# Tuning a nanobody against a Veronia acetyltransferase

The target, an acetyltransferase from Veronia (possibly a single domain): MQFVPVDLSRHLSLCLGFRKDAYQLSFGHTEGFDEDITKNWYQAISTHPDVGFYLVMNKGECIGQVEFRNALEDHEGVLFGHINLLYLIPEYRHKGLGEQLQQYALNAFKARGCKKATLRFYWNNTGGKKFYQKHGWRPVGHEGPKGQLMELFLDTWPS

The starting nanobody: QVQLVESVGGLVQPGDSLRLSCAASGPTSRIQAMAWFRQVPGKEREFVSHIDTLGIILYADSVEGRFTISRDSAKRTVYLQMNTLAPEDTAAYYCAADLGGFFWFNLADAFDSWGQGTLVTVSS

Computed backbone of the complex, before any changes:
Amino acid sequence: MQFVPVDLSRHLSLCLGFRKDAYQLSFGHTEGFDEDITKNWYQAISTHPDVGFYLVMNKGECIGQVEFRNALEDHEGVLFGHINLLYLIPEYRHKGLGEQLQQYALNAFKARGCKKATLRFYWNNTGGKKFYQKHGWRPVGHEGPKGQLMELFLDTWPS
Amino acid sequence: QVQLVESVGGLVQPGDSLRLSCAASGPTSRIQAMAWFRQVPGKEREFVSHIDTLGIILYADSVEGRFTISRDSAKRTVYLQMNTLAPEDTAAYYCAADLGGFFWFNLADAFDSWGQGTLVTVSS
């Protein structure tokens, strides 16, 4: 499994398709998915040094996408990373491969000196909920109407 | 709870400029992004602009080139500079804050806290 930086000149349509499917997984529908805003977001992050933006390759096939924001700072001055997306196409789900995507993001955070990671899971994504609970993610703050912010402390995470 | 207070809007002429501000108070260090939305009566809230903690900025196509979002991070205040205003910009403008890292920033449902809104009227 390889993580290849996204090249929007070649990969934009592929990334939009993955994000639309991720929207479906998050909300159970795609009625609010906005392709133009998503494109503008990808253009904004594609060269940002603190944003990870990768395709997941397996034997020449693109099987997923990883997005994260690195080296953020919380209210106590503690560095953390935030996972925007860990995505696998349907054929590669529920086979233990999500752990490799998570490990890639967490390793990138540790390399920048982050002490913790955060993400938001969405209530309709029951597979994602089970995955994060299995891997030691804990809820933070109030439950939102659409999902729950989670955190994971990296000092206990094996690398 | 994060609380958001917008500045007073106004009544302006086509071609005028107006600057809105939104001051955040409470546990503001948990804010991951701030945004502006607007709403015309009888329609849903419409995304206008977004700025996050990394300084990444996005605009709706309808305002890009005319509106500028900025932030005074020391005071947790965001601004919306609205230039070349047209009657189509007449709306209630709302400030919003995302505390949970919600990716879908163009959706009103993404935001955890909202201001009360401020009316901007551009005469026809």
């Amino acid at each position: 499994m390889q993580f290849v930086p996204v090249d929007l000149s070649r990969h934009l349509s592929l990334c939009l398709g993955f994000r639309k499917d991720a929207y479906q997984l998050s909300f159970g529908h795609t009625e609010g998915f906005d392709e133009d805003i998503t494109k503008n977001w990808y253009q904004a992050i594609s060269t940002h040094p603190d944003v990870g933006f990768y395709l997941v390759m397996n034997k020449g096939e693109c099987i997923g996408q990883v997005e994260f924001r690195n080296a953020l700072e919380d209210h106590e001055g503690v560095l953390f990373g935030h996972i925007n997306l860990l995505y696998l196409i349907p054929e590669y789900r529920h086979k233990g491969l999500g752990e490799q995507l998570q490990q890639y993001a967490l390793n990138a955070f540790k390399a920048r000196g982050c002490k913790k990671a955060t993400l938001r899971f969405y209530w309709n994504n029951t597979g994602g909920k089970k995955f994060y609970q299995k891997h030691g993610w804990r809820p933070v703050g109030h439950e939102g109407p659409k999902g729950q912010l989670m955190e994971l402390f990296l000092d206990t995470w094996p690398s | 709870q994060v609380q958001l207070v917008e500045s007073v809007g106004g009544l302006v002429q086509p071609g005028d400029s107006l600057r809105l501000s939104c001051a955040a108070s409470g546990p503001t260090s948990r804010i991951q992004a701030m945004a502006w939305f607007r709403q015309v009566p009888g329609k849903e809230r419409e995304f206008v602009s977004h700025i996050d903690t990394l300084g990444i900025i996005l605009y709706a196509d309808s305002v890009e080139g005319r509106f500028t979002i900025s932030r005074d991070s020391a005071k947790r205040t965001v601004y919306l500079q609205m230039n070349t205003l047209a009657p189509e910009d007449t709306a209630a403008y709302y400030c919003a804050a995302d505390l949970g890292g919600f990716f879908w920033f163009n959706l009103a449902d993404a935001f955890d806290s909202w201001g009360q809104g401020t009316l901007v009227t551009v005469s026809s």

Residues are numbered sequentially along each chain, not by an antibody scheme. Every structure and binding effect here is computed, not measured.

The site combines target helices bearing Arg19, Tyr23, Phe27, Ile37 and Trp41, strands bearing Arg69, His82 and Arg120, and loops bearing His48, His75 and Lys146. The binder's CDR1 lies by His75, CDR2 runs from Trp41 to Arg69, and CDR3 spans the helices and reaches Lys146. Each mutant is made from, and compared with, the best design so far: the incumbent.

## I57T

Binder Ile57, in CDR2, has no steady target contact. With threonine, the mutant is level by the score and is not kept. Thr57 only grazes target Ala44, probably too little to matter, and binder Leu54 loses its backbone hydrogen bond to His48.

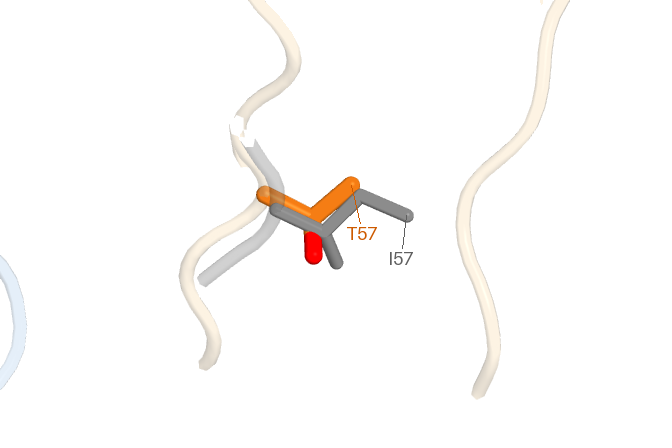
I57T, with no target residue near enough to draw; close-ups show the old side chain gray, the new orange and target residues blue. These views use one predicted model apiece and draw its polar contacts as dashes; the description keeps to bonds found in a majority of the models.

## N106Y

In CDR3, binder Asn106 rests against target Ile37. The modelled interaction gets stronger with tyrosine, and this mutant becomes the incumbent. Tyr106 keeps Ile37, packs on target Asp34 and hydrogen-bonds to its backbone. A long ring with a polar tip seems to suit this meeting of helix and loop, even though binder Asp109 loses its salt bridge to Lys146.

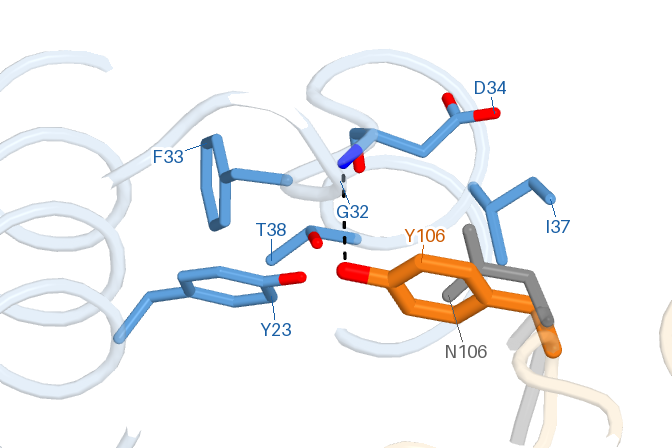
N106Y with target Tyr23, Asp34 and Ile37.

## W104D

Binder Trp104, in CDR3, lies against target Arg19, Ala22, Tyr23, Phe27 and Phe33. Aspartate is inferior by the score, so tryptophan stays. Asp104 retains only Tyr23. A short, charged side chain presumably cannot cover this largely aromatic patch, and new contacts from neighbouring binder Phe103 do not compensate.

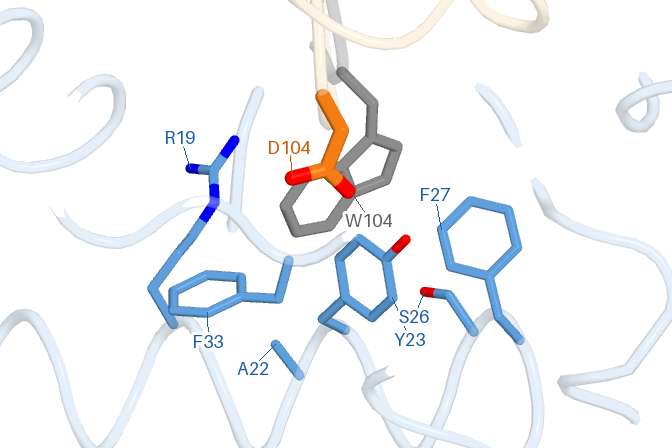
W104D with target Arg19, Ala22, Tyr23, Phe27 and Phe33.

## F103Y

Binder Phe103 packs on target Arg19 and Trp41. Adding a hydroxyl leaves the modelled interaction about the same, and the incumbent stands. Tyr103 hydrogen-bonds to Arg19 but gives up Trp41, perhaps an even trade.

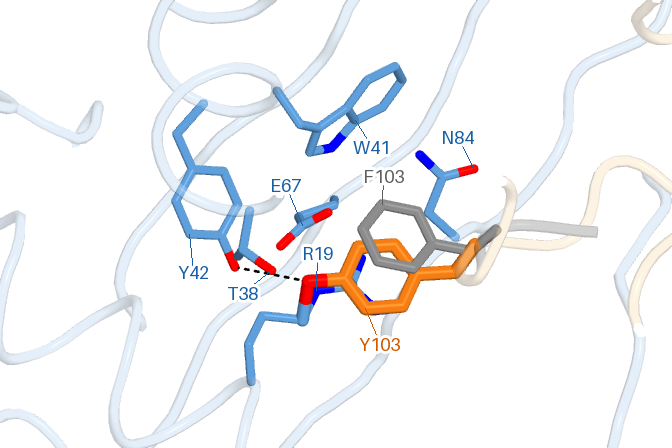
F103Y with target Arg19, Trp41, Glu67 and Asn84.

## Q32M

In the incumbent, binder Gln32 of CDR1 just brushes target Phe80. Methionine ties by the score and is set aside. Met32 packs on target Phe80 and His82, but this extra nonpolar contact brings no evident benefit.

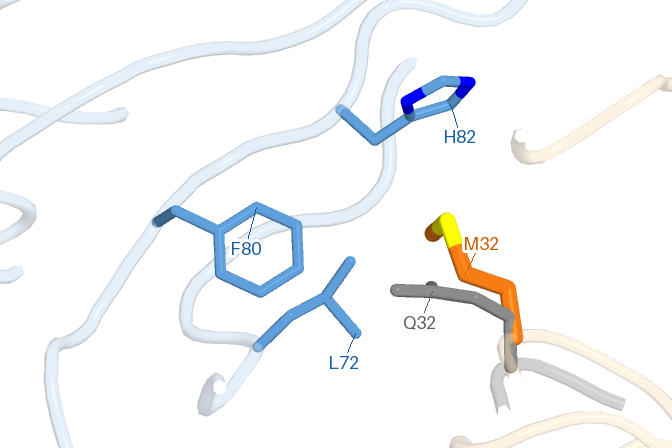
Q32M with target Leu72, Phe80 and His82.

## F103A

This mutation removes the binder ring that lies on target Arg19 and Trp41. The modelled interaction hardly changes, and Phe103 is retained. Ala103 makes a backbone hydrogen bond to Arg19, while binder Trp104 gains contact with target Tyr122. The ring appears dispensable, possibly because its neighbours adjust.

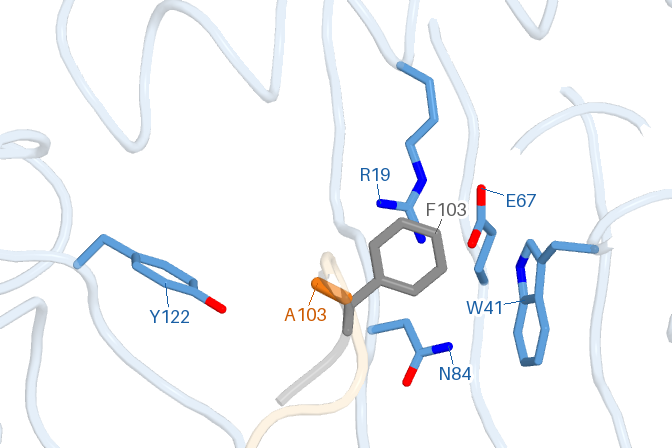
F103A with target Arg19, Trp41 and Tyr122.

## L54V

Binder Leu54, in CDR2, packs on target His48, Asp50, Arg69 and Leu72, and its backbone hydrogen-bonds to His48. Valine weakens the modelled interaction and is dropped. Val54 keeps His48 and Leu72 but misses Asp50 and Arg69. Both side chains are hydrophobic, so leucine's longer reach is the likely difference.

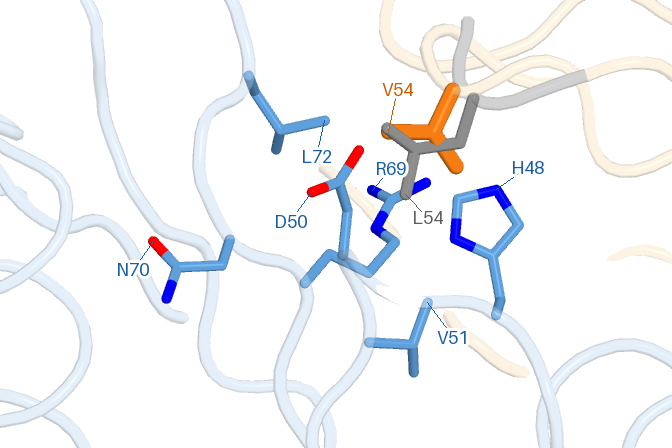
L54V with target His48, Asp50, Arg69 and Leu72.

## Q32E

Binder Gln32, which skims target Phe80, becomes its acidic counterpart. The mutant is superior by the score and takes over as incumbent, carrying Tyr106 with it. Glu32 only grazes target Arg69 and Phe80. Elsewhere, hydrogen bonds appear from binder Arg30 to His75, Asp61 to Asn40, and the Gly100 backbone to Lys146. Attraction to Arg69 could explain why glutamate helps where methionine does not, but this model shows no salt bridge between them.

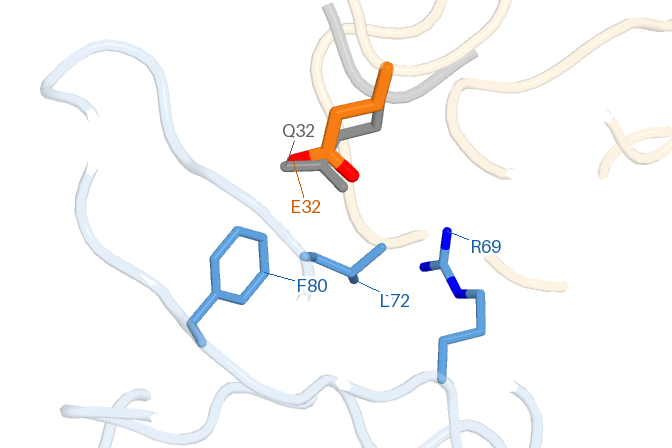
Q32E with target Arg69, Leu72 and Phe80.

## S29K

Binder Ser29, in CDR1, sits against target His75. Lysine makes no appreciable difference by the score, so serine remains. Lys29 touches the same histidine, and its added length and charge find no new partner.

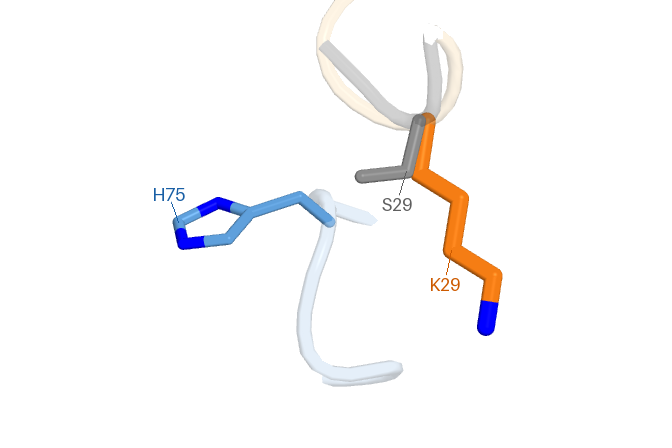
S29K with target His75.

## L99Q

Binder Leu99, in CDR3, has only a glancing contact with target Lys146. With glutamine the modelled interaction holds steady, and the mutation is not adopted. Gln99 is equally peripheral, which probably explains the tolerance. Elsewhere, binder Glu32 forms a salt bridge with Arg69, while binder Leu107 leaves Tyr23.

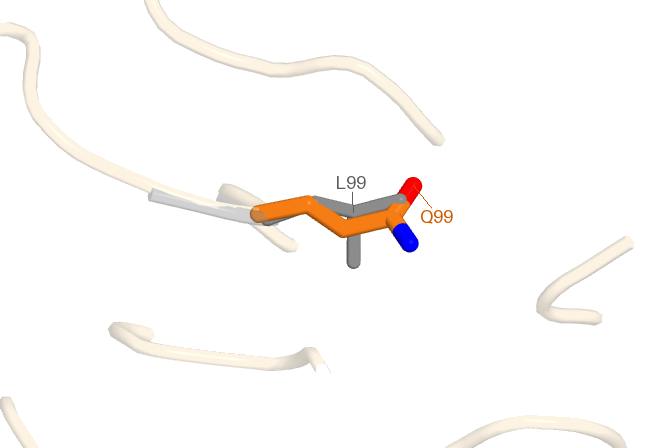
L99Q, with no target residue near enough to draw.

## D109K

Binder Asp109, in CDR3, now only brushes target Lys146. Reversing its charge is neutral by the score, and the incumbent is unchanged. Lys109 packs on target Phe27, while binder Gly100 loses its bond to Lys146 and binder Phe102 leaves Arg120. Negative charge at position 109 seems unnecessary.

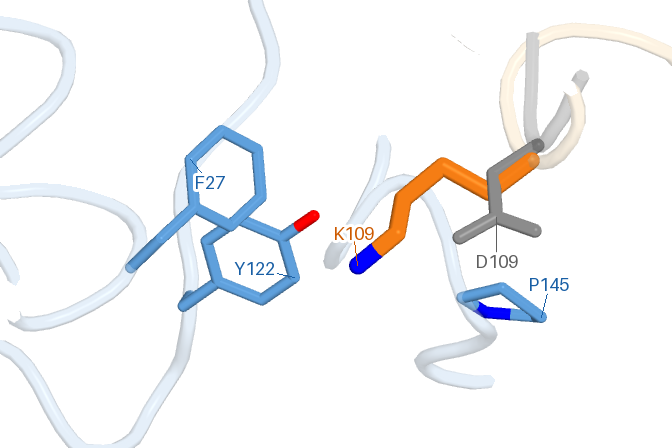
D109K with target Phe27, Tyr122 and Pro145.

## F103Y with Glu32 present

In this incumbent, binder Phe103 touches target Arg19, Trp41 and Asn84. Tyrosine again leaves the modelled interaction much as it was and is not kept. Tyr103 hydrogen-bonds to target Arg19 and Glu67 and reaches Leu85, but loses Trp41, and the Gly100 bond to Lys146 also goes. Burying polar groups means stripping away water, so new hydrogen bonds need not yield a net gain.

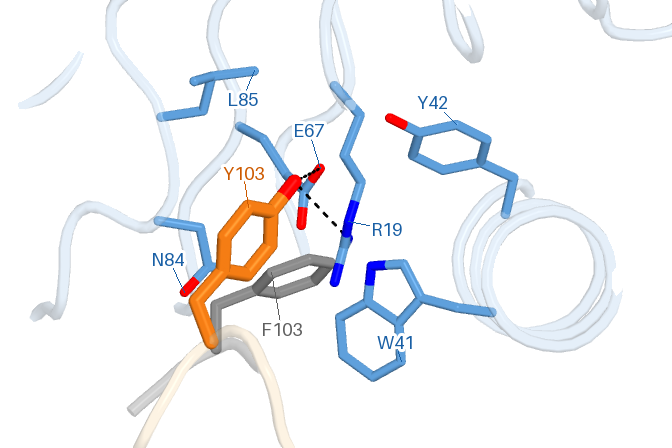
F103Y with target Arg19, Trp41, Glu67, Asn84 and Leu85.

## F102E

Binder Phe102, in CDR3, packs on target Phe27, Arg120 and Lys146. Glutamate makes the modelled interaction much weaker and is discarded. Glu102 does form a salt bridge with Arg120 and a hydrogen bond to target Tyr122. However, the ring's packing is gone, as are the links from binder Asp98 and Gly100 to Lys146 and from Arg30 to His75. Despite its positive charges, this patch seems to prefer a ring, which can lie along arginine and lysine side chains.

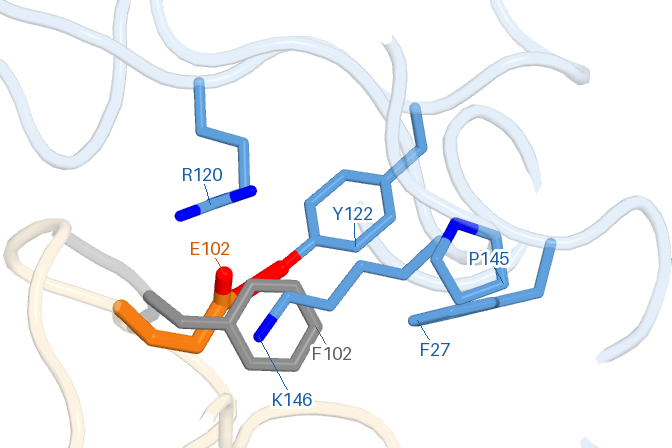
F102E with target Phe27, Arg120, Tyr122 and Lys146.

## L58F

Binder Leu58, in CDR2, rests on target Asn40 and Trp41. Phenylalanine is far inferior by the score, and leucine stays. Phe58 keeps both partners and adds Ala44, while binder Gly100 loses its bond to Lys146. The contacts do not readily explain so large a drop; the bulkier ring may shift how the binder sits.

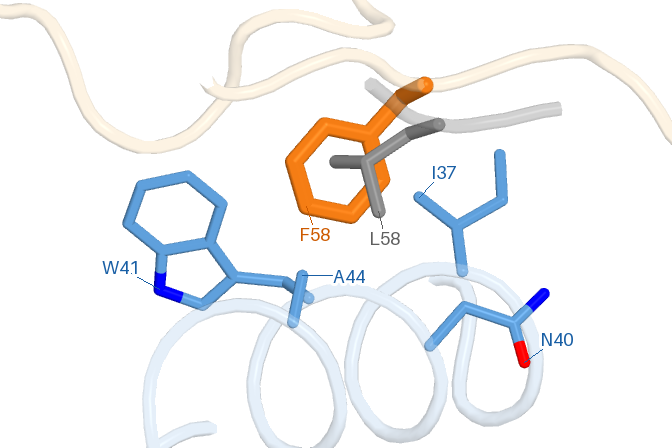
L58F with target Ile37, Asn40, Trp41 and Ala44.

## A110F

Binder Ala110, in CDR3, hydrogen-bonds through its backbone to target Lys146. The modelled interaction weakens sharply with phenylalanine, which is not carried forward. Phe110 packs on target Tyr122 but loses the backbone bond, and binder Asp61 loses its bond to Asn40. A small side chain probably lets the loop approach Lys146.

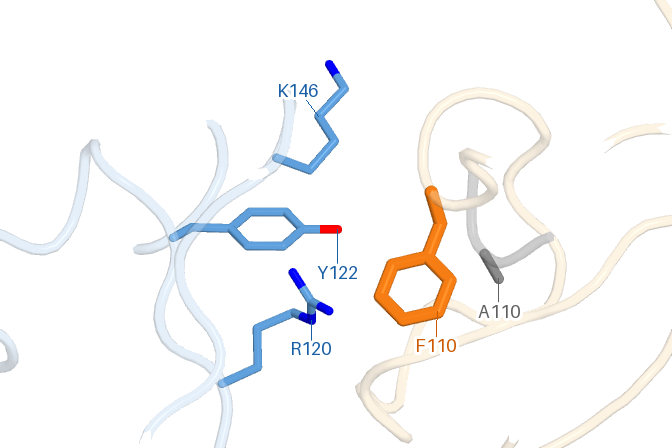
A110F with target Arg120, Tyr122 and Lys146.

## Y106K

Binder Tyr106 packs on target Asp34 and Ile37 and bonds to the Asp34 backbone. By the score, lysine is greatly inferior, so tyrosine remains. Lys106 forms no salt bridge with Asp34 and merely grazes target Tyr23 and Gly32. Binder Leu107 also loses Tyr23 and Phe27, suggesting that the tyrosine helps seat this stretch of CDR3.

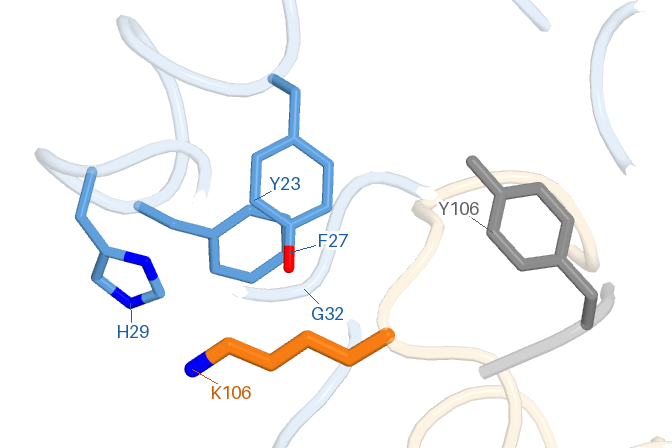
Y106K, with the old binder laid onto the new pose, and target Tyr23, Phe27, His29 and Gly32.

## The final design

The best design carries N106Y and Q32E. It is far superior to the start by the score, and its interface is predicted with confidence.

Its sequence: QVQLVESVGGLVQPGDSLRLSCAASGPTSRIEAMAWFRQVPGKEREFVSHIDTLGIILYADSVEGRFTISRDSAKRTVYLQMNTLAPEDTAAYYCAADLGGFFWFYLADAFDSWGQGTLVTVSS

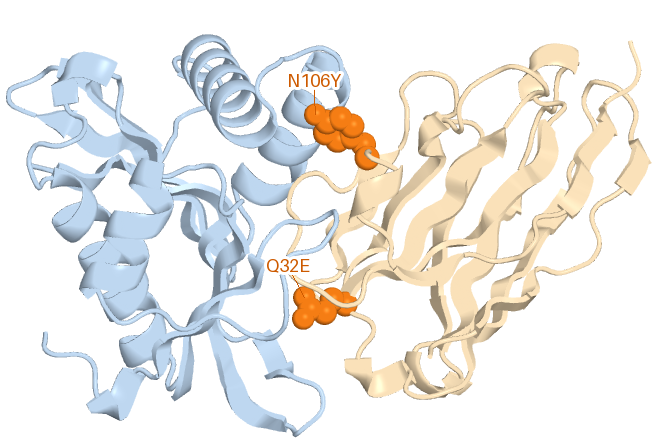
The final complex, with the target pale blue, the binder pale orange and the mutated side chains as orange spheres.

## What this target wants

The predictions favor aromatic side chains at key CDR3 positions: Phe102 against target Phe27, Arg120 and Lys146, Trp104 against the Tyr23 patch, and Tyr106 against Asp34 and Ile37. In CDR2 they favor leucine at both 54 and 58, since smaller valine at 54 and larger phenylalanine at 58 each weaken the modelled interaction. Alanine suits position 110, where the backbone meets target Lys146. Glutamate is favored at 32, near target Arg69, though the reason is uncertain.

Binder positions 29, 57, 99, 103 and 109 tolerate the mutations tried. Binder Ile56, Phe105 and Leu107 pack on the target, and Asp98 and Asp112 pair with its Lys146, but these are untested.

The predictions argue against replacing the rings at 102, 104 or 106 with charged side chains, even beside an opposite charge, and against adding bulk at 58 or 110.